The starting design was a 126-residue nanobody directed against a SapC family protein from Alteromonadales. It bound in the model mainly through CDR3, with support from CDR1, CDR2 and the framework.

Target sequence: MSNYKALDCVTHQTLKVRNQYGKEFGDNINQVLVFPTEFESLHREYPIFFRHSATAGYYAVCILGFDKSENLFLDNTHWAARYIPAMSMRGPFALQLITNTSDQHTMADPIVMVDIDDARISSEIGEPVFKTHGGYTPYFEQIMQAMQRIHVGSHSAGDFFAMLTKFDLIEPVEIAVNLGQMGTCSMANLFTISRERLAALGAEELHELNGLGLLEHCFAVVSSAGNIAHLVNMKMHSSHSPKL

Starting design: EVQLVESGGGLVQAGDSLRLSCTASGRTLSSAFVAWFRQAPGKEREFVSVINLSDGATDYADSVRGRFSISADSAKNTVYLQMNSLKPEDTAVYYCAVSQPVYGVPGYEERDYFHWGQGTQVTVSS

Structure prediction before any mutation:
């Protein structure tokens, strides 16, 4: 059960965080929510796909594994990638949007929250959040950057998916992969950007996407699909090596 | 801070109906995701239903779809879970959770939620 409190330099002065990843921290997941602000970093190592929900509309995920609770990037306490998705990088920290009790139309700046019951939290072991003389440590500056990517990306994602819908670029896809003697895995209920429709866009459509900074995101998503082969290789290599 | 109080749990027979309530205090829930989760004995907590209070959109776990209905009464700062055609498999502690949604957050995971109620027990006998 999570227990989020507003991060406070007096109350949490001695707070330290284990900068580690693993099943004990809940990182054994086969996909994670991602945002357009990360696509440039993600597309080099992760497949990026979309899902759709009745409550949230379209949203982007990166694929970490094929089976439920599988994260192929976990190697003991280490996340074996050059880029860690911001939703995983943030650890026990989150942003909360504060809405006033009145009918305010303006959004307040987000509040940094910490789950004080998170398994990473300690007063003795790990990376400090605050410097002795005040201010954030270099470790926590990296966490703030990850949360900033989430904050900015979550706002820009609406424009991104609205434009993809306007130009009819979203198409359903199913991932089906052959794992040799381990059988076949499939992942359904995914969406991607149609290569054919993207290639067929006219000059005005391309200009609009590029002018909004969205065209590069489209190519990152399309290019990322090649990373499925890398995930297959990681899974097959893992099955040939004793892990227990 | 936001405080969530669930009520309406109890012991019922299979086939009966029950309505759970989740009342918030301290803040208005007018633009939040509000969800119900449940935990049966010896099992992991699982998603049951979610409502997006900004537009009224709802979703349900497959195991309860068509039997359960989530709704809200903004004047009472309350979210309801109407549970019809109850089965013994629905026996669990039911938890209410609230989050301030960021665009694109799906609302199906425990980690999407910042504030939780203490839970209410629902027991369905055969």
């Amino acid at each position: 059960m999570s227990n989020y409190k507003a991060l406070d330099c007096v109350t949490h002065q001695t707070l330290k965080v284990r900068n580690q990843y693993g099943k004990e921290f809940g990182d054994n997941i086969n996909q994670v929510l991602v945002f357009p602000t990360e696509f440039e970093s993600l597309h080099r190592e992760y497949p990026i796909f979309f899902r759709h929900s009745a409550t949230a509309g379209y949203y982007a995920v990166c694929i970490l594994g094929f089976d439920k609770s599988e994260n192929l990037f976990l190697d003991n306490t280490h996340w074996a990638a050059r880029y860690i998705p911001a939703m995983s990088m943030r650890g026990p920290f989150a942003l909360q949007l504060i809405t006033n009790t009145s009918d305010q139309h303006t959004m307040a700046d987000p509040i940094v929250m910490v789950d004080i019951d998170d398994a990473r939290i300690s007063s003795e072991i790990g990376e400090p959040v605050f410097k002795t003389h005040g201010g954030y440590t270099p470790y926590f500056e990296q966490i703030m950057q990850a949360m900033q990517r989430i904050h900015v990306g979550s706002h820009s994602a609406g424009d991104f998916f609205a434009m993809l819908t306007k130009f009819d670029l979203i198409e359903p896809v199913e991932i089906a992969v052959n794992l040799g003697q381990m059988g076949t895995c499939s992942m359904a209920n995914l969406f991607t950007i149609s290569r054919e429709r993207l290639a067929a866009l006219g000059a005005e459509e391309l200009h609009e996407l590029n002018g909004l900074g969205l065209l590069e995101h489209c190519f990152a998503v399309v290019s990322s699909a090649g990373n499925i082969a890398h995930l297959v290789n990681m899974k097959m290599h893992s099955s040939h090596s004793p892990k227990l | 801070e936001v405080q969530l109080v669930e009520s309406g749990g109890g012991l019922v027979q299979a086939g009966d109906s029950l309505r759970l309530s989740c009342t918030a205090s301290g803040r208005t829930l007018s633009s939040a995701f509000v969800a119900w989760f449940r935990q049966a004995p010896g099992k992991e907590r699982e998603f049951v239903s979610v409502i997006n209070l900004s537009d009224g959109a709802t979703d349900y776990a497959d195991s309860v779809r068509g039997r359960f209905s989530i709704s809200a009464d903004s004047a009472k700062n309350t979210v309801y879970l109407q549970m019809n055609s109850l089965k013994p498999e629905d026996t669990a502690v039911y938890y209410c959770a609230v989050s301030q949604p960021v665009y694109g957050v799906p609302g199906y995971e425990e980690r999407d939620y910042f504030h939780w109620g203490q839970g209410t027990q629902v027991t369905v006998s055969s």

CDR3 lay across target Leu33, Tyr59 and the Ala94 to Leu97 segment, CDR2 gathered around target Thr55, and the framework met the target's N-terminus. Residues are numbered sequentially along each chain, without an antibody scheme. All structures and effects on binding were computational predictions, not measurements. Each mutant was built on and compared with the template, the best design up to that point.

The first mutant combined Asn52 to Ile in CDR2 with Pro106 to Ser in CDR3. Asn52 had hydrogen-bonded to the backbone of target Thr55, and Pro106 had packed against target Leu33 and Tyr59. The pair was predicted to weaken affinity greatly. No reliable pose emerged. Ile lacks a hydrogen-bonding side chain and Ser lacks the rigidity of Pro, so either could have been responsible.

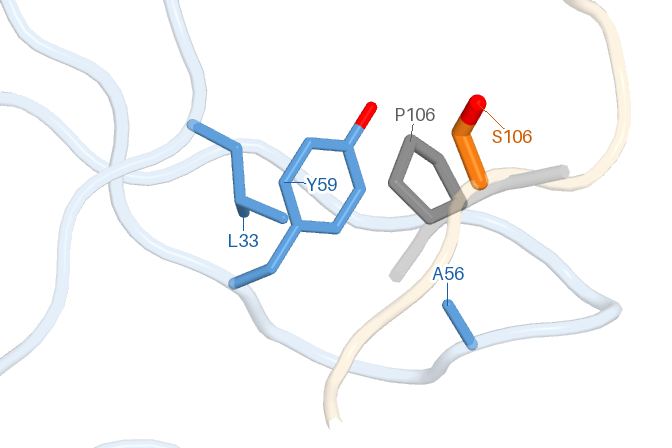
Pro106 to Ser near target Leu33, Ala56 and Tyr59, with the old side chain in gray, the new one in orange and target residues in blue. Throughout, dashed lines are the polar contacts of just the one model drawn; a bond that most other predictions lack is treated as absent in the text.

Ala57 to Val (CDR2) was paired with Arg111 to Ile (CDR3). Ala57 had rested on target Thr55, while Arg111 lay near the like-charged target Arg90. For this mutant, predicted association was strongly disfavored. The binder could not be placed with confidence, so any relief of repulsion was apparently outweighed, for reasons that remained unclear.

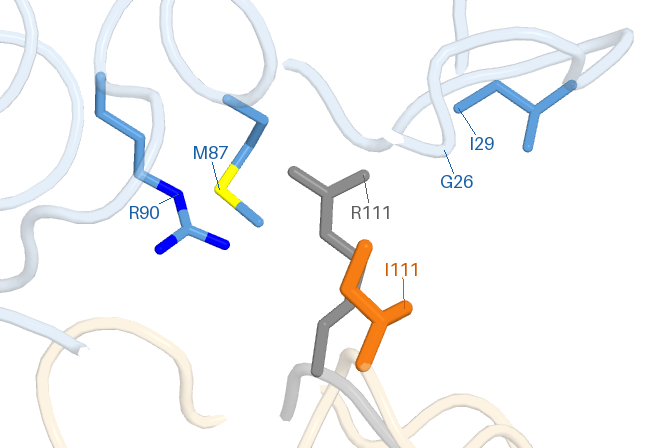
Arg111 to Ile near target Ile29, Met87 and Arg90.

Val102 in CDR3, which packed against target Leu97, was changed to Asp. The modelled result was an improvement in binding. Asp102 hydrogen-bonded to target His151 and made backbone hydrogen bonds with Leu95 and Ser154, while the binder's Tyr103 gained packing on target Leu33, Phe35 and Met87. The carboxylate probably anchored the loop to the His151 helix and helped seat the aromatic ring. This mutant became the template.

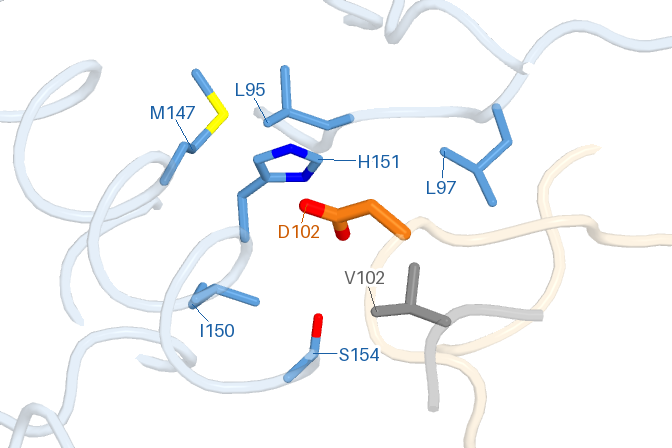
Val102 to Asp near target Leu95, Leu97, His151 and Ser154.

Gly104 to Lys altered a CDR3 residue that only grazed target Ala56. The computed verdict on binding was favorable. Lys104 packed on Ala56 without forming a salt bridge, suggesting that its aliphatic stem, or the reduced backbone freedom, supplied the benefit. The mutation was carried forward.

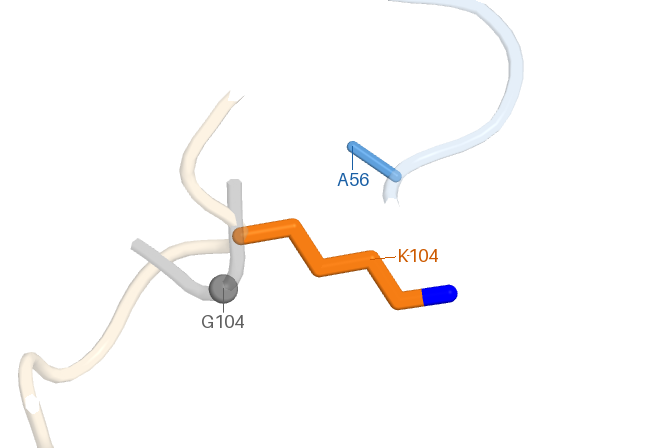
Gly104 to Lys beside target Ala56.

Phe114 to Ala removed a CDR3 ring that lay against target Tyr4, Ala94 and Gln96. In this mutant, predicted recognition of the target was poorer. Ala114 kept the backbone hydrogen bond to target Ser2 and the contact with Tyr4, but was evidently too short to reach the other residues. Phe114 was retained.

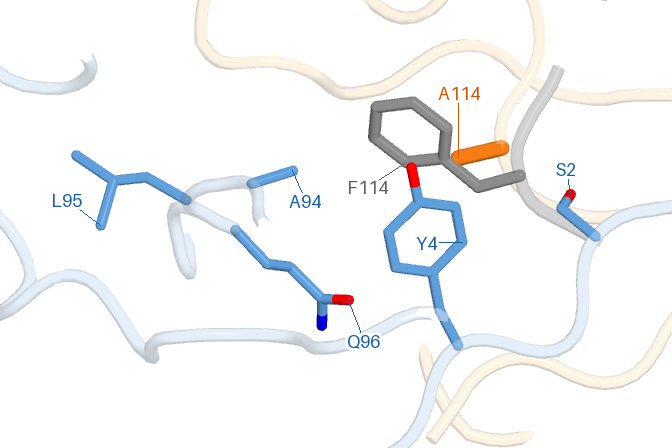
Phe114 to Ala near target Ser2, Tyr4, Ala94 and Gln96.

Ala57 to Ser added a hydroxyl to the CDR2 residue resting on target Thr55. Relative to the template, the modelled interaction was about equally strong. Ser57 kept that packing and hydrogen-bonded to the backbone of target Ala54, a bond that may only have repaid the cost of shedding water. The template was unchanged.

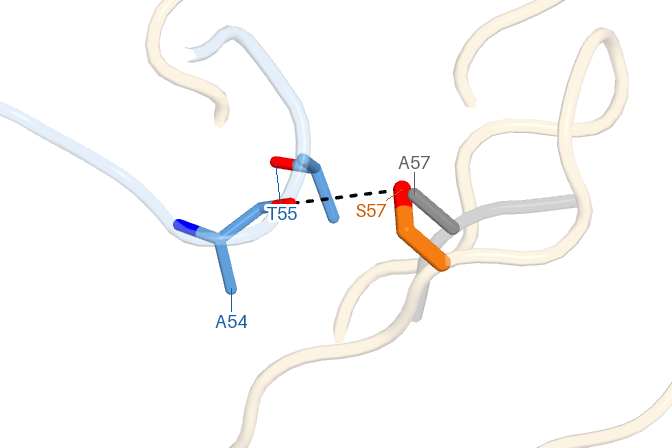
Ala57 to Ser beside target Ala54 and Thr55.

Arg27 to Ile (CDR1) was introduced with Asp55 to Ser (CDR2). Arg27 had packed on target Ile98, and Asp55 had no consistent contact. Together they improved predicted affinity. Ile27 also packed on Ile98, Ser55 brushed target Thr55, and the binder's Gln100 gained packing and a hydrogen bond with target Leu97. A nonpolar residue plausibly suited Ile98 better than a charged one, although neither mutation was tested alone. Both entered the template.

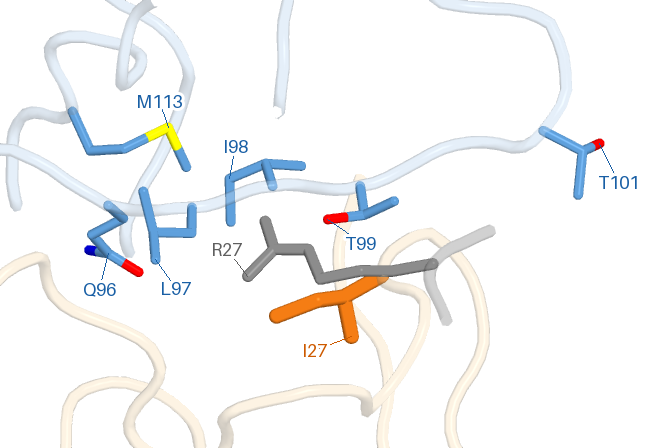
Arg27 to Ile near target Leu97, Ile98 and Thr99.

Thr28 to Tyr (CDR1) was then combined with Phe114 to Ala. Thr28 had contacted target Thr99, and Phe114 still covered target Tyr4, Ala94 and Gln96. For the binder carrying both, computed association was heavily disfavored. Tyr28 still touched Thr99, but Ala114 again fell short, and Gln100 lost a hydrogen bond to target Leu97. The drop exceeded that for Ala114 alone, hinting at a cost from Tyr28, though the templates differed.

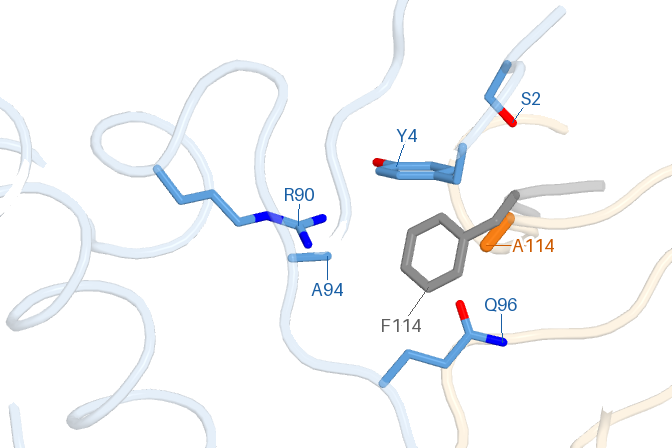
Phe114 to Ala near target Tyr4, Arg90, Ala94 and Gln96.

Pro101 to Leu and Pro106 to Gly replaced both CDR3 prolines. Pro101 had skimmed target Leu95 to Leu97, while Pro106 packed on target Tyr59 and made a backbone hydrogen bond to Ser53. The predicted result was a large loss of binding. Leu101 added no firm contact, and Gly106 lost both interactions. The prolines may have held the loop in its binding shape.

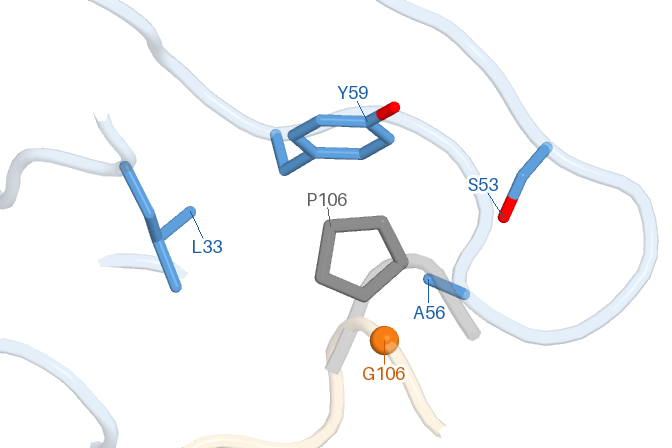
Pro106 to Gly near target Leu33, Ser53, Ala56 and Tyr59.

Phe33 to Ile changed a CDR1 residue packed against target Thr55 and Ala56. The modelled verdict was essentially neutral. Ile33 made only glancing contact with Thr55, while the binder's Pro106 and Tyr113 regained backbone hydrogen bonds to the target. The ring therefore seemed dispensable, but the template kept it.

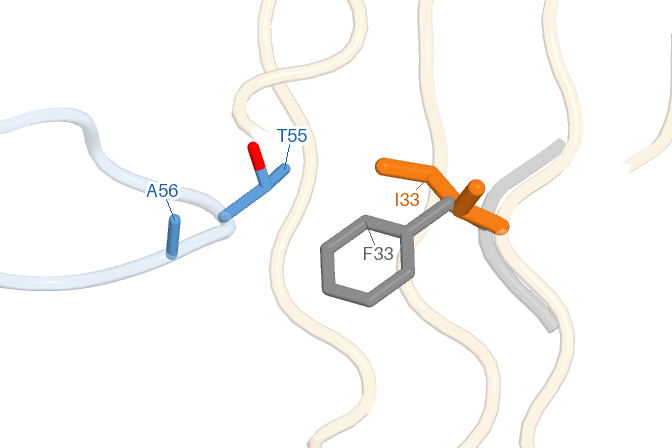
Phe33 to Ile beside target Thr55 and Ala56.

Tyr113 in CDR3, only lightly in contact with target Ser2, was changed to Thr. Predicted recognition was much poorer. Thr113 formed a backbone hydrogen bond to Ser2, but the pose shifted. The binder's Asp112 gained a salt bridge with target Arg90, while Gln100 lost its backbone pairing with Leu97 and Asp102 its packing on His151. Tyr113 may have supported the loop from within.

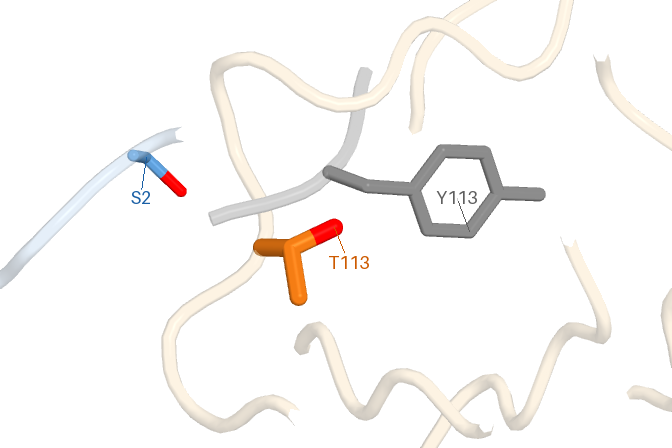
Tyr113 to Thr beside target Ser2.

Asp102 to Ser shortened the residue that hydrogen-bonded to target His151 and Ser154. Relative to the template, the computed interaction became far weaker. Ser102 packed on target Leu97 and His151 and paired with the Leu95 backbone, but lost both bonds to the helix. Polarity alone appeared insufficient without the reach or charge of Asp.

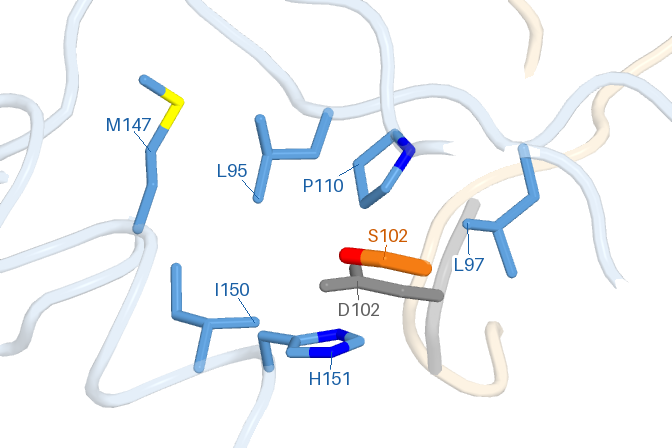
Asp102 to Ser near target Leu95, Leu97 and His151.

Asp102 to Tyr was combined with Tyr103 to Arg. Asp102 had engaged target His151, and Tyr103 had packed on target Leu33, Phe35, Met87 and Ile150 while hydrogen-bonding to Arg90. The pair sharply weakened predicted affinity. Tyr102 lay on target Thr99 instead, and Arg103 merely brushed Ile150 and Ser154. The helix anchor was gone, and a cation probably fitted poorly in a hydrophobic pocket bordered by Arg90.

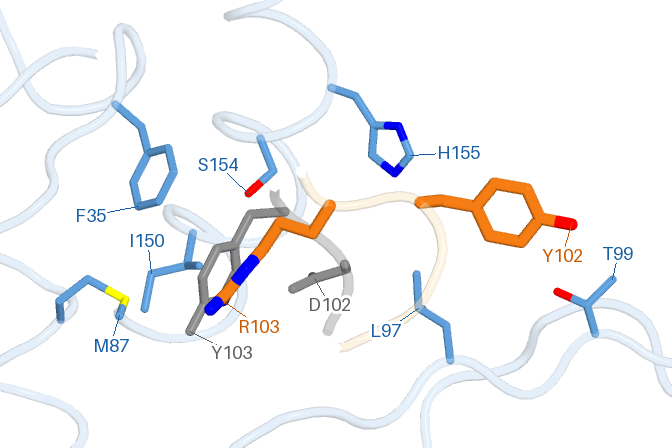
Asp102 to Tyr and Tyr103 to Arg near target Phe35, Met87, Thr99, Ile150 and Ser154.

Ala32 to Tyr enlarged a CDR1 residue with no persistent target contact. For this mutant, modelled association was strongly disfavored. Tyr32 made no lasting contact either, and the binder's Ile27, Arg45 and Asp59 lost their packing on the target. The ring may have distorted the nanobody's own loops, though the contacts did not establish this.

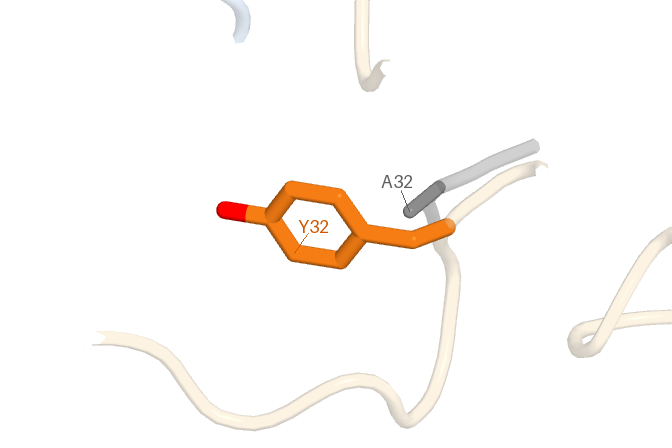
Ala32 to Tyr, with no target residue close enough to be drawn.

Val105 to Asp placed a charge at a CDR3 position that lightly touched target Ala56. The expected result was a large loss of binding. Asp105 lay against target Leu33, and the binder's Ile27, Val50 and Asp59 lost their contacts. Pressing a carboxylate against a nonpolar side chain was the likely cost.

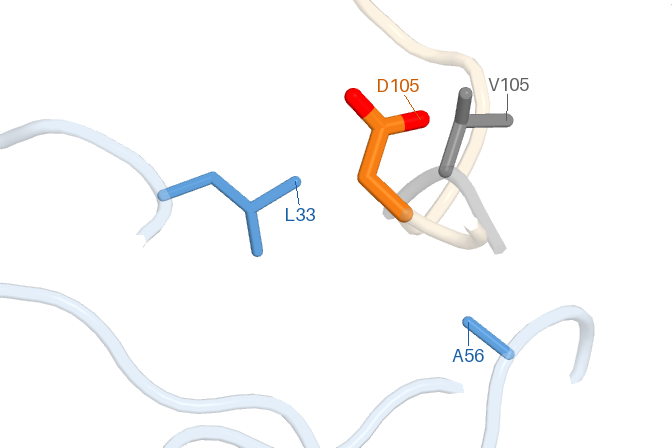
Val105 to Asp near target Leu33 and Ala56.

Gln100 to Trp was paired with Pro101 to Ile in CDR3. Gln100 had packed on target Leu97 and bonded to its backbone through both main chain and side chain, while Pro101 lay loosely alongside. The predicted verdict was highly unfavorable. Trp100 kept the main-chain bond and packed on target Gln96 but lost the side-chain bond, and Ile101 had no stable contact. Either the lost amide or the lost proline could have accounted for this.

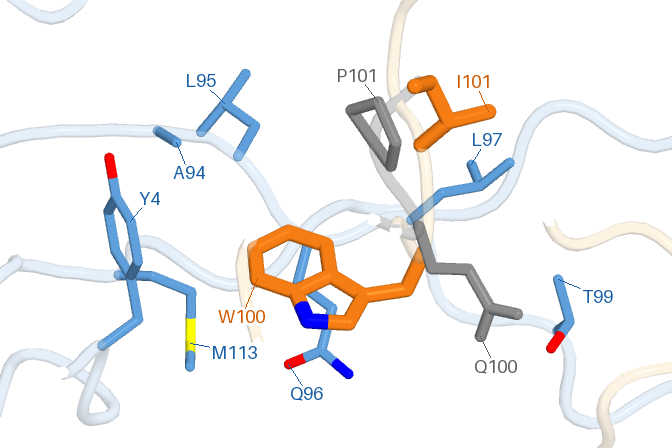
Gln100 to Trp and Pro101 to Ile near target Leu95, Gln96 and Leu97.

The best design overall carried Arg27 to Ile, Asp55 to Ser, Val102 to Asp and Gly104 to Lys. It was predicted to bind far better than the starting design, with a confidently modelled interface.

Final design: EVQLVESGGGLVQAGDSLRLSCTASGITLSSAFVAWFRQAPGKEREFVSVINLSSGATDYADSVRGRFSISADSAKNTVYLQMNSLKPEDTAVYYCAVSQPDYKVPGYEERDYFHWGQGTQVTVSS

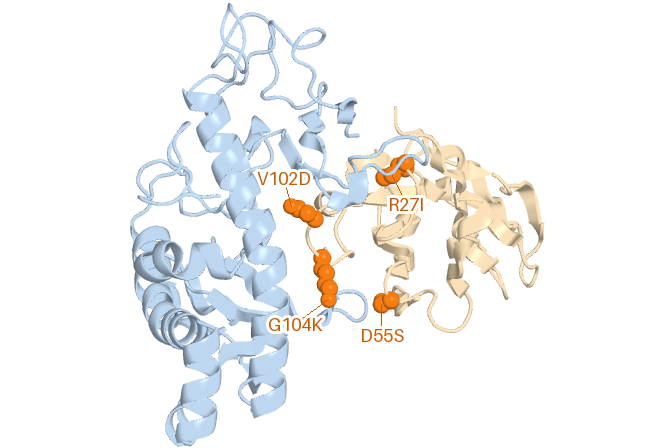
The final complex, with the target in pale blue, the binder in pale orange and the side chains that differ from the start as orange spheres.

The predictions favored an interface carried by CDR3, with Asp102 facing target His151, Lys104 against Ala56, and Phe114 covering Tyr4, Ala94 and Gln96. With less certainty, because they changed only in pairs, they favored Tyr103 in the hydrophobic pocket around target Phe35, Gln100 along Leu97, Ile27 against Ile98, Asn52 at Thr55, and prolines at binder positions 101 and 106. Binder positions 33 and 57 tolerated Ile and Ser, respectively. The predictions argued against a negative charge at binder position 105, bulk at 32, and smaller side chains at 102, 113 or 114, even where the original residue hardly touched the target.